Researcher: The target is the dynein light chain roadblock: MSEVEATLQRINGHTGVLGTIIVNDEGEPVRATTVCNKDGTPVEDQVGTVKQYAELIPQLAQMARNMVRDLDPGNDLNFLRIRSLHHEIMVHSDPEFTLIVIQNPEATE

The starting antibody Fv is: VH: QVQLVQSGAEVKKPGASVKVSCKAFGYTFLLYNIHWVRQAPGQGLEWVGWIQPLFDVTRYAQKFQGRVTMTRDTSISTAYMELSRLRSDDTAVYYCARDTAASMDRLDSWGQGTMVTVSS VL: DIQMTQSPSSVSASVGDRVTIACQASQYISDELNWYQQRPGKAPQLLIYKASRLHSGVPSRFSGSGSGTDFTLTINSLQPEDFATYYCQQSRFSPWTFGGGTKLEIK

Modelled complex:
């Protein structure tokens, strides 16, 4: 628990991070920072936004994992990065949780 | 309460098709995959395939490829499996079962089963 | 496809006995193995997932162990309701595959 919290704090300290969500293996968000717009203001619907990421992203990541294993049976998914017009979403899955980091794609270093 | 309710028993002739339904209750349908597993009388369990309702993605065991189609209707939380060109060795109980789409690791709830009998 | 080999195919035991069922995968599957119980005339039910994690509501007399290719289901102090068929199933690779089953009978 404290290692997870320390990791969340390090991630949230990086320039351009708009939000961080941890989803358990049943698809429930168990931790989330305040999710922000690119200008730094909080999004209006925090609960709804977190719920949408928690519903969509882990399912997509598992499909990507299956694809990687289909292409190369000895391989596995390490990270998934999704870049859209307005966001970059970094996804790390481990057996017990999915870590989702929402970033401003225009932010540097 | 989580429940998967399947359509009733079917008796078919060789060469026909069967479509089995699986209606979900008590959970968010789009958060779970639906697998289909069959069991011939006195035999073990055989995986037929699965559908991911959110993205409408399917995978079938090779032995059924070309004969099975899995679909869903998200408006009524229902999954379907259609098996065509039936043979006598397709006689089995067909189960639907759900798996958490976020982890894809276990079948934690099963339907009651649908007996499909193929005889001339 | 991953072949899952269960042994024994059947076992006779008495109430109160300890029973061990083995499952072997044809290739490495890490801990991605589940165990199901099927009572006569009923649908299978999940017992154990990820090799050793007890599903909600499953009695603690059930336990699982193993990793890689070799896995074990253990039932301590058998009860009358435990006489059923047990299946292992791997979830690492598509298609998901089941073992041939182990029928546990009262002696």
């Amino acid at each position: 628990m404290s290692e997870v919290e320390a990791t969340l704090q390090r991630i949230n300290g990086h320039t351009g991070v708009l939000g961080t969500i941890i989803v358990n293996d049943e698809g429930e968000p168990v931790r989330a920072t305040t999710v922000c717009n690119k200008d730094g203001t909080p999004v209006e619907d925090q609960v709804g936004t977190v719920k949408q990421y928690a519903e969509l992203i882990p399912q997509l990541a598992q499909m990507a994992r299956n694809m990687v294993r289909d292409l190369d049976p000895g391989n596995d998914l390490n990270f998934l990065r999704i870049r859209s017009l307005h966001h970059e979403i970094m996804v790390h899955s481990d057996p017990e949780f999915t870590l989702i980091v929402i970033q401003n794609p225009e932010a540097t270093e | 309460q989580v429940q998967l309710v399947q359509s009733g028993a079917e008796v078919k002739k060789p060469g026909a098709s069967v479509k089995v339904s699986c209606k979900a209750f008590g959970y968010t349908f789009l958060l779970y995959n639906i697998h289909w597993v069959r069991q011939a009388p006195g035999q073990g369990l055989e995986w037929v395939g699965w559908i991911q309702p959110l993205f409408d993605v399917t995978r079938y065991a090779q032995k059924f490829q070309g004969r099975v189609t899995m679909t869903r209707d998200t408006s009524i939380s229902t999954a379907y499996m259609e098996l065509s060109r039936l043979r006598s060795d397709d006689t089995a109980v067909y189960y639907c079962a759900r798996d958490t789409a976020a982890s894809m690791d276990r079948l934690d709830s099963w339907g009651q089963g649908t007996m499909v009998t193929v005889s001339s | 496809d991953i072949q899952m080999t269960q042994s024994p195919s059947s076992v006779s035991a008495s109430v109160g006995d300890r029973v061990t069922i083995a499952c072997q995968a044809s290739q490495y599957i890490s801990d991605e193995l589940n165990w199901y119980q099927q009572r006569p005339g009923k649908a299978p039910q999940l017992l154990i997932y990820k090799a050793s994690r007890l599903h909600s509501g499953v009695p603690s007399r059930f336990s699982g162990s193993g990793s890689g290719t070799d896995f074990t289901l253990t039932i301590n102090s058998l009860q009358p309701e435990d006489f059923a068929t047990y299946y292992c199933q791997q979830s690492r690779f598509s298609p998901w595959t089941f073992g041939g089953g182990t029928k546990l009978e009262i002696k």

Where do they meet?

Modeller: The heavy chain covers a helical patch around target Q59 and M63 and reaches an acidic loop at target D25 and E26. The light chain meets target R65, R69, P73 and E96. Numbering is sequential along each chain. Structures and outcomes alike are computed, with each effect coming from a comparison of predicted interfaces rather than a measurement.

Researcher: Heavy-chain Q52 in CDR-H2 hydrogen-bonds to target Q59 and rests against M63. What does Q52N do?

Modeller: The modelled interface improves, making this mutant the incumbent, the best design so far and the basis for the next comparison. Asparagine keeps both contacts, while light-chain K50 loses a hydrogen bond to the target P95 backbone. The shorter amide may fit more comfortably, but the contacts don't explain the gain.

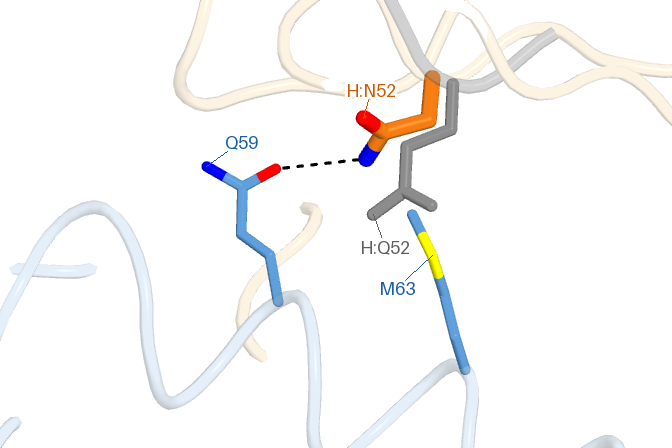
Heavy-chain Q52N beside target Q59 and M63, with the old side chain gray, the new one orange and target residues blue. In every panel, a dashed line is a polar contact in that particular model; the description keeps to bonds found in a majority of the models.

Researcher: Heavy-chain L31 in CDR-H1 lies against target E55. How does L31R fare?

Modeller: It is predicted to be beneficial and is carried forward. Arginine forms a salt bridge with target E28, and a positive charge probably suits these acidic surroundings better than a hydrocarbon.

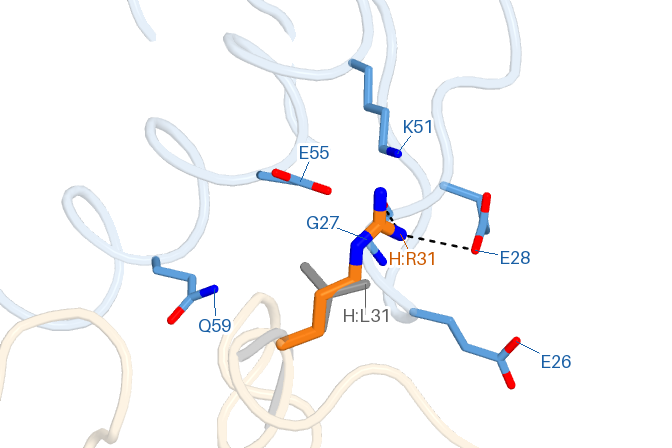
Heavy-chain L31R near target E26, E28 and E55.

Researcher: What about light-chain F93L in CDR-L3, where the ring touches target P73?

Modeller: The predicted effect is positive, so it joins the incumbent. Leucine touches both target R69 and P73, and light-chain R92 gains a hydrogen bond to the target N75 backbone. A smaller side chain may let the loop settle closer.

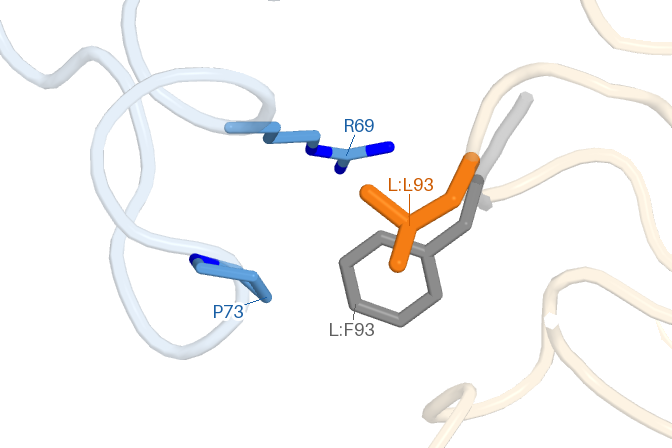
Light-chain F93L with target R69 and P73.

Researcher: Heavy-chain R59 in CDR-H2 makes a salt bridge with target D70. What happens with R59K?

Modeller: It is predicted to be neutral, and arginine stays. Lysine makes the same bridge, suggesting that charge matters more than shape here.

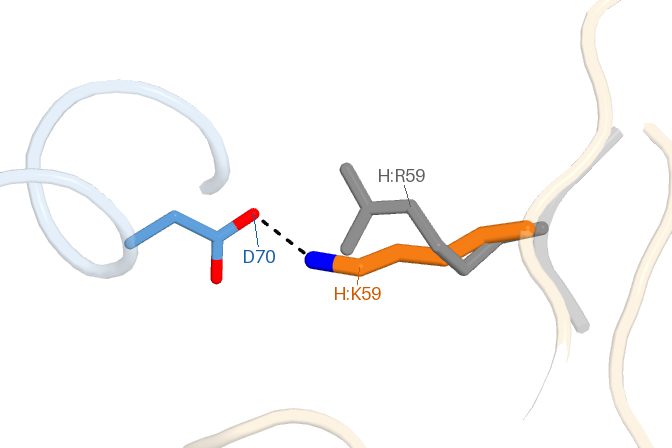
Heavy-chain R59K beside target D70.

Researcher: Heavy-chain F55, also in CDR-H2, sits against target L56, Q59 and M63. And F55M?

Modeller: The modelled interface is about as good, so the incumbent stands. Methionine contacts target Q59, L60 and M63, and a flexible hydrophobic side chain apparently covers this patch as well as a ring.

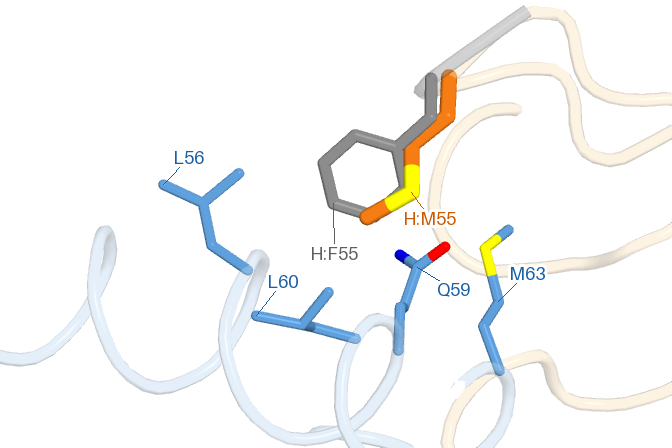
Heavy-chain F55M with target L56, Q59, L60 and M63.

Researcher: In CDR-H3, heavy-chain S103 touches target D25 and hydrogen-bonds to its backbone. What does S103R bring?

Modeller: Little computed change, and serine remains. The arginine forms a salt bridge with target D25 and a backbone hydrogen bond to Q62, while heavy-chain R31 gains a bond to the target E26 backbone. However, the serine's hydrogen bond goes, heavy-chain R106 loses its bridge to target D25, and heavy-chain T100 leaves target E26. Gains and losses plausibly cancel.

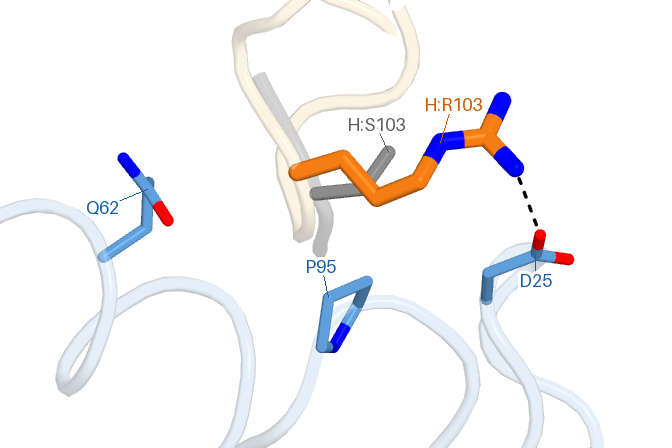
Heavy-chain S103R near target D25, Q62 and P95.

Researcher: Heavy-chain A101, in the same loop, rests on target Q59. How does A101N compare?

Modeller: The modelled interface deteriorates sharply, so alanine stays. Asparagine adds a hydrogen bond to target Q59, but heavy-chain F55 loses contact with target L56 and Q59, and heavy-chain T100 with target E26. The extra bulk probably pushes its neighbors off the surface.

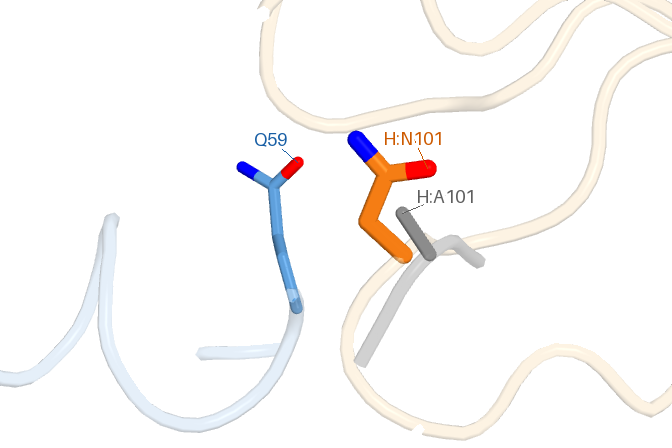
Heavy-chain A101N beside target Q59.

Researcher: Light-chain R53 in CDR-L2 lies along target E96 and pairs with its charge. What about R53K?

Modeller: The predicted effect is neutral, and it is not adopted. Lysine keeps the salt bridge without the packing, so the charge pair seems to be the useful part.

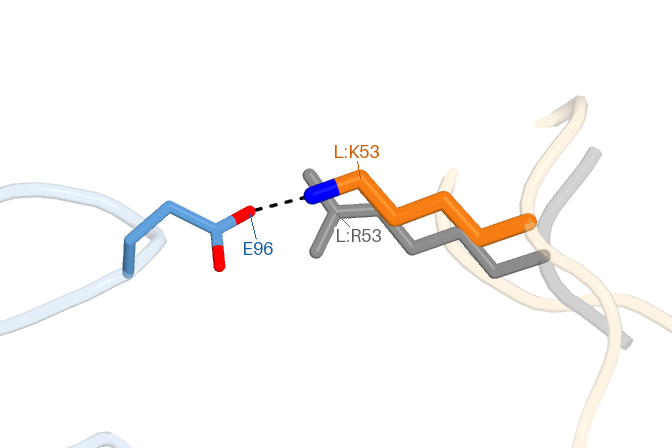
Light-chain R53K beside target E96.

Researcher: Light-chain R92 in CDR-L3 presses against target R69 despite their like charges. Its backbone hydrogen-bonds to that residue, and it also bonds to the target N75 backbone. What does R92D do?

Modeller: It is computed to be unfavorable, and arginine is retained. Aspartate keeps the backbone bond and forms salt bridges with target R65 and R69, but gives up the packing and the bond to target N75. Light-chain E32 loses its bridge to target R69. Heavy-chain N52 and F55 lose contact with target M63 and L56 respectively, though heavy-chain W50 now touches M63. The new acid may simply compete with light-chain E32 for the same partners.

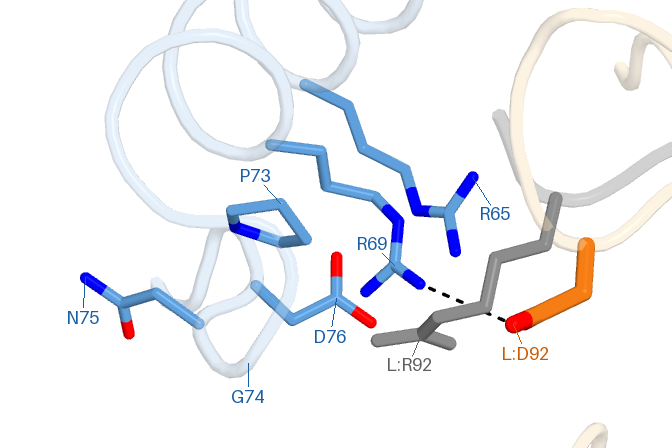
Light-chain R92D with target R65, R69, N75 and D76.

Researcher: Back to heavy-chain F55, over target L56, Q59 and M63. What happens with F55D?

Modeller: It is predicted to be strongly deleterious and is dropped. The mutant has no reliable pose from which to read contacts. Since methionine is tolerated, the likely cost is putting a charge on a largely hydrophobic patch.

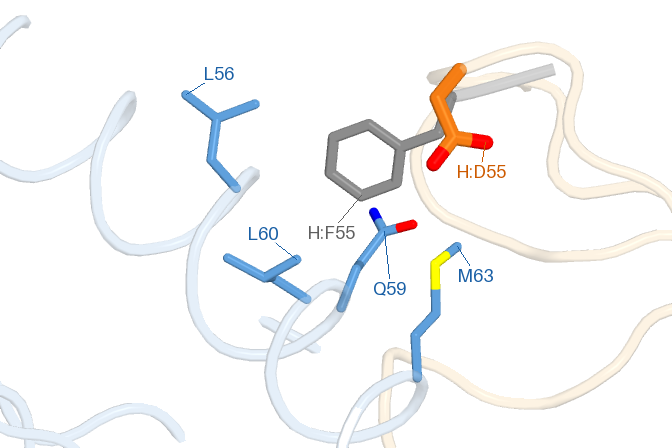
Heavy-chain F55D laid onto the earlier design's pose, with target L56, Q59, L60 and M63.

Researcher: Heavy-chain T100 in CDR-H3 contacts target E26. And T100P?

Modeller: This mutation is computed to be favorable and enters the incumbent. Proline only grazes target D25 and E26, but heavy-chain R106 gains a salt bridge with target E26, even as heavy-chain D108 comes near that like charge. Proline restricts the backbone, which may hold the loop in a useful shape.

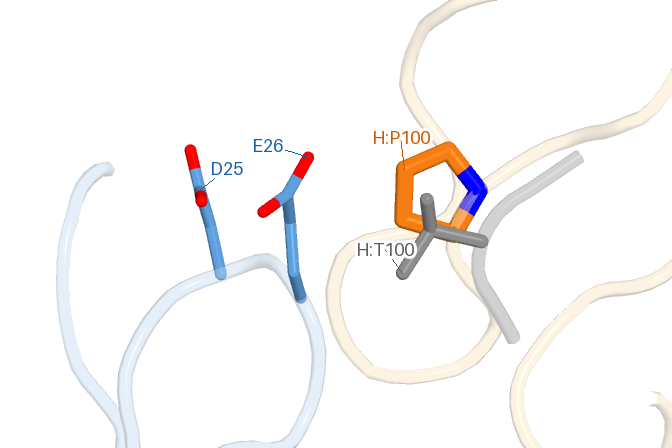
Heavy-chain T100P near target D25 and E26.

Researcher: Heavy-chain S103 still touches target D25 and bonds to its backbone. How does S103L fare?

Modeller: The predicted effect is strongly negative, so serine stays. Leucine touches target D25 without the hydrogen bond. Heavy-chain R106 loses its bridges to target D25 and E26, although heavy-chain D105 escapes the like charge of target D25. Given that arginine is tolerated, this position seems to need a polar partner for the acidic loop.

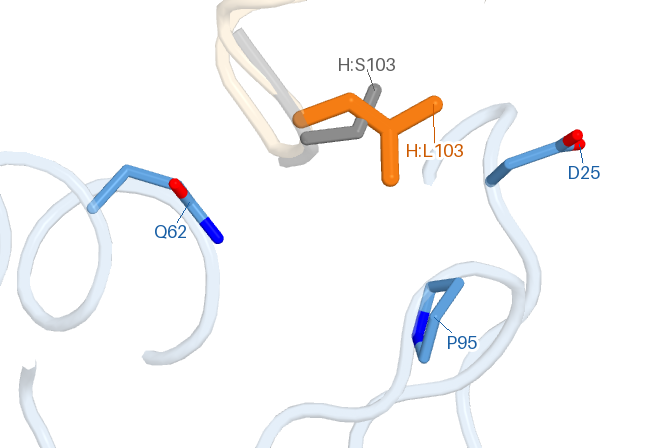
Heavy-chain S103L with target D25, Q62 and P95.

Researcher: With proline now next door, what does heavy-chain A101N do where alanine rests on target Q59?

Modeller: The modelled interface again deteriorates badly, and the incumbent is unchanged. This time the antibody cannot be placed with confidence. Both results suggest there is room only for a small residue.

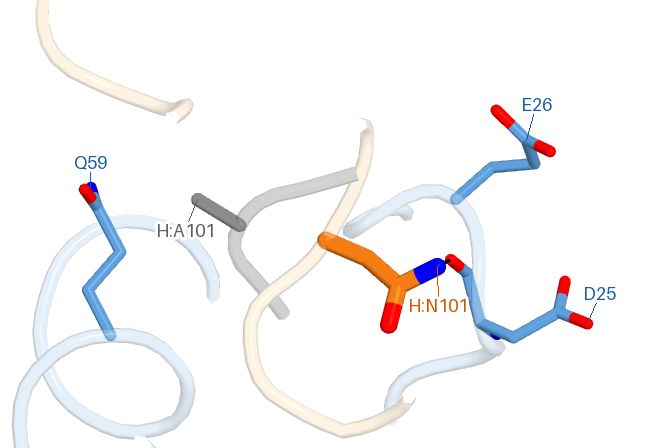
Heavy-chain A101N near target D25, E26 and Q59.

Researcher: Heavy-chain Y32 in CDR-H1 only brushes target E26. What about Y32L?

Modeller: It is computed to be highly unfavorable, and tyrosine is kept. No dependable pose emerges, and so slight a contact doesn't explain the loss. The ring may support the neighboring antibody loops.

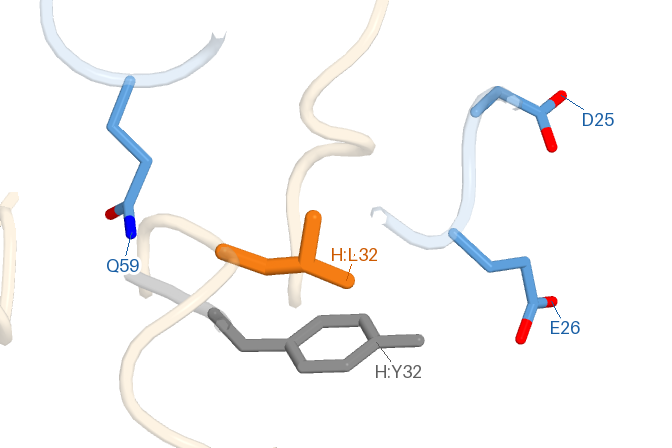
Heavy-chain Y32L with target D25, E26 and Q59.

Researcher: Heavy-chain R31 pairs with target E28. What does R31K do?

Modeller: It is predicted to be neutral, so arginine remains. Lysine keeps the salt bridge and adds a hydrogen bond to the target G27 backbone. Either positive residue appears to serve.

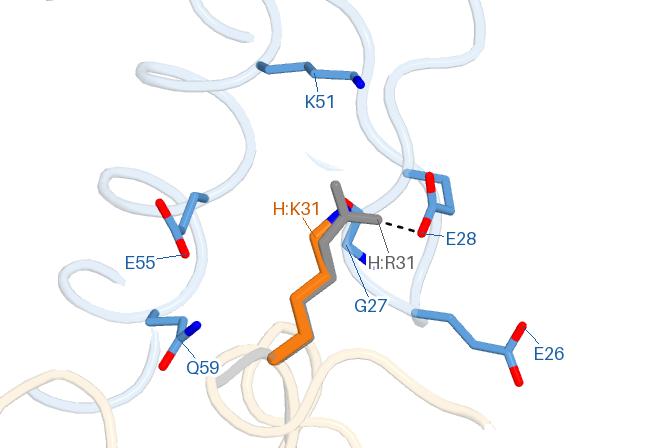
Heavy-chain R31K near target G27, E28 and E55.

Researcher: Which design comes out best overall?

Modeller: The one with heavy-chain L31R/Q52N/T100P and light-chain F93L, whose interface is confidently predicted and computed to be far better than the start's: VH: QVQLVQSGAEVKKPGASVKVSCKAFGYTFLRYNIHWVRQAPGQGLEWVGWINPLFDVTRYAQKFQGRVTMTRDTSISTAYMELSRLRSDDTAVYYCARDPAASMDRLDSWGQGTMVTVSS VL: DIQMTQSPSSVSASVGDRVTIACQASQYISDELNWYQQRPGKAPQLLIYKASRLHSGVPSRFSGSGSGTDFTLTINSLQPEDFATYYCQQSRLSPWTFGGGTKLEIK

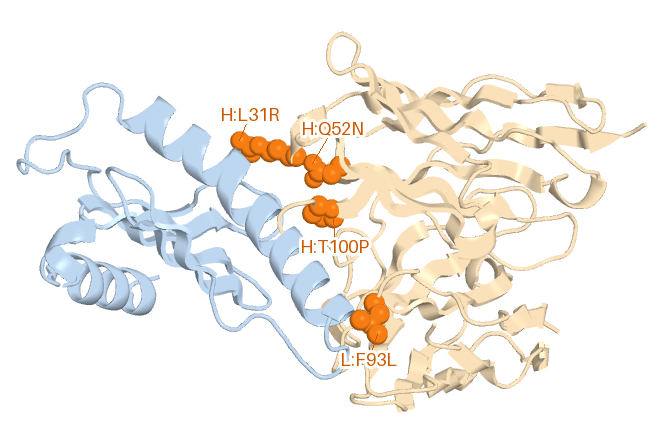
The final complex, with the target pale blue, the binder pale orange and side chains that differ from the start as orange spheres.

Researcher: So what does this target want from a binder?

Modeller: Over target L56, Q59 and M63, the predictions favor hydrophobic cover, with phenylalanine or methionine at heavy-chain 55 alongside heavy-chain L54 and V57. They also favor a short amide at heavy-chain 52 and a small residue at heavy-chain 101.

Facing the target's acids, they favor positive charges: heavy-chain 31 to target E28, heavy-chain 59 to target D70 and light-chain 53 to target E96, each as arginine or lysine. Target D25 and E26 pair with heavy-chain R106, apparently helped by proline at heavy-chain 100 and a polar residue at heavy-chain 103. Around target R69, the favored arrangement is light-chain E32, R92 and L93.

The predictions argue against an acid at heavy-chain 55 or light-chain 92, extra bulk at heavy-chain 101, and leucine at heavy-chain 32 or 103. They suggest that a new hydrogen bond or salt bridge is worth little when it displaces contacts already there.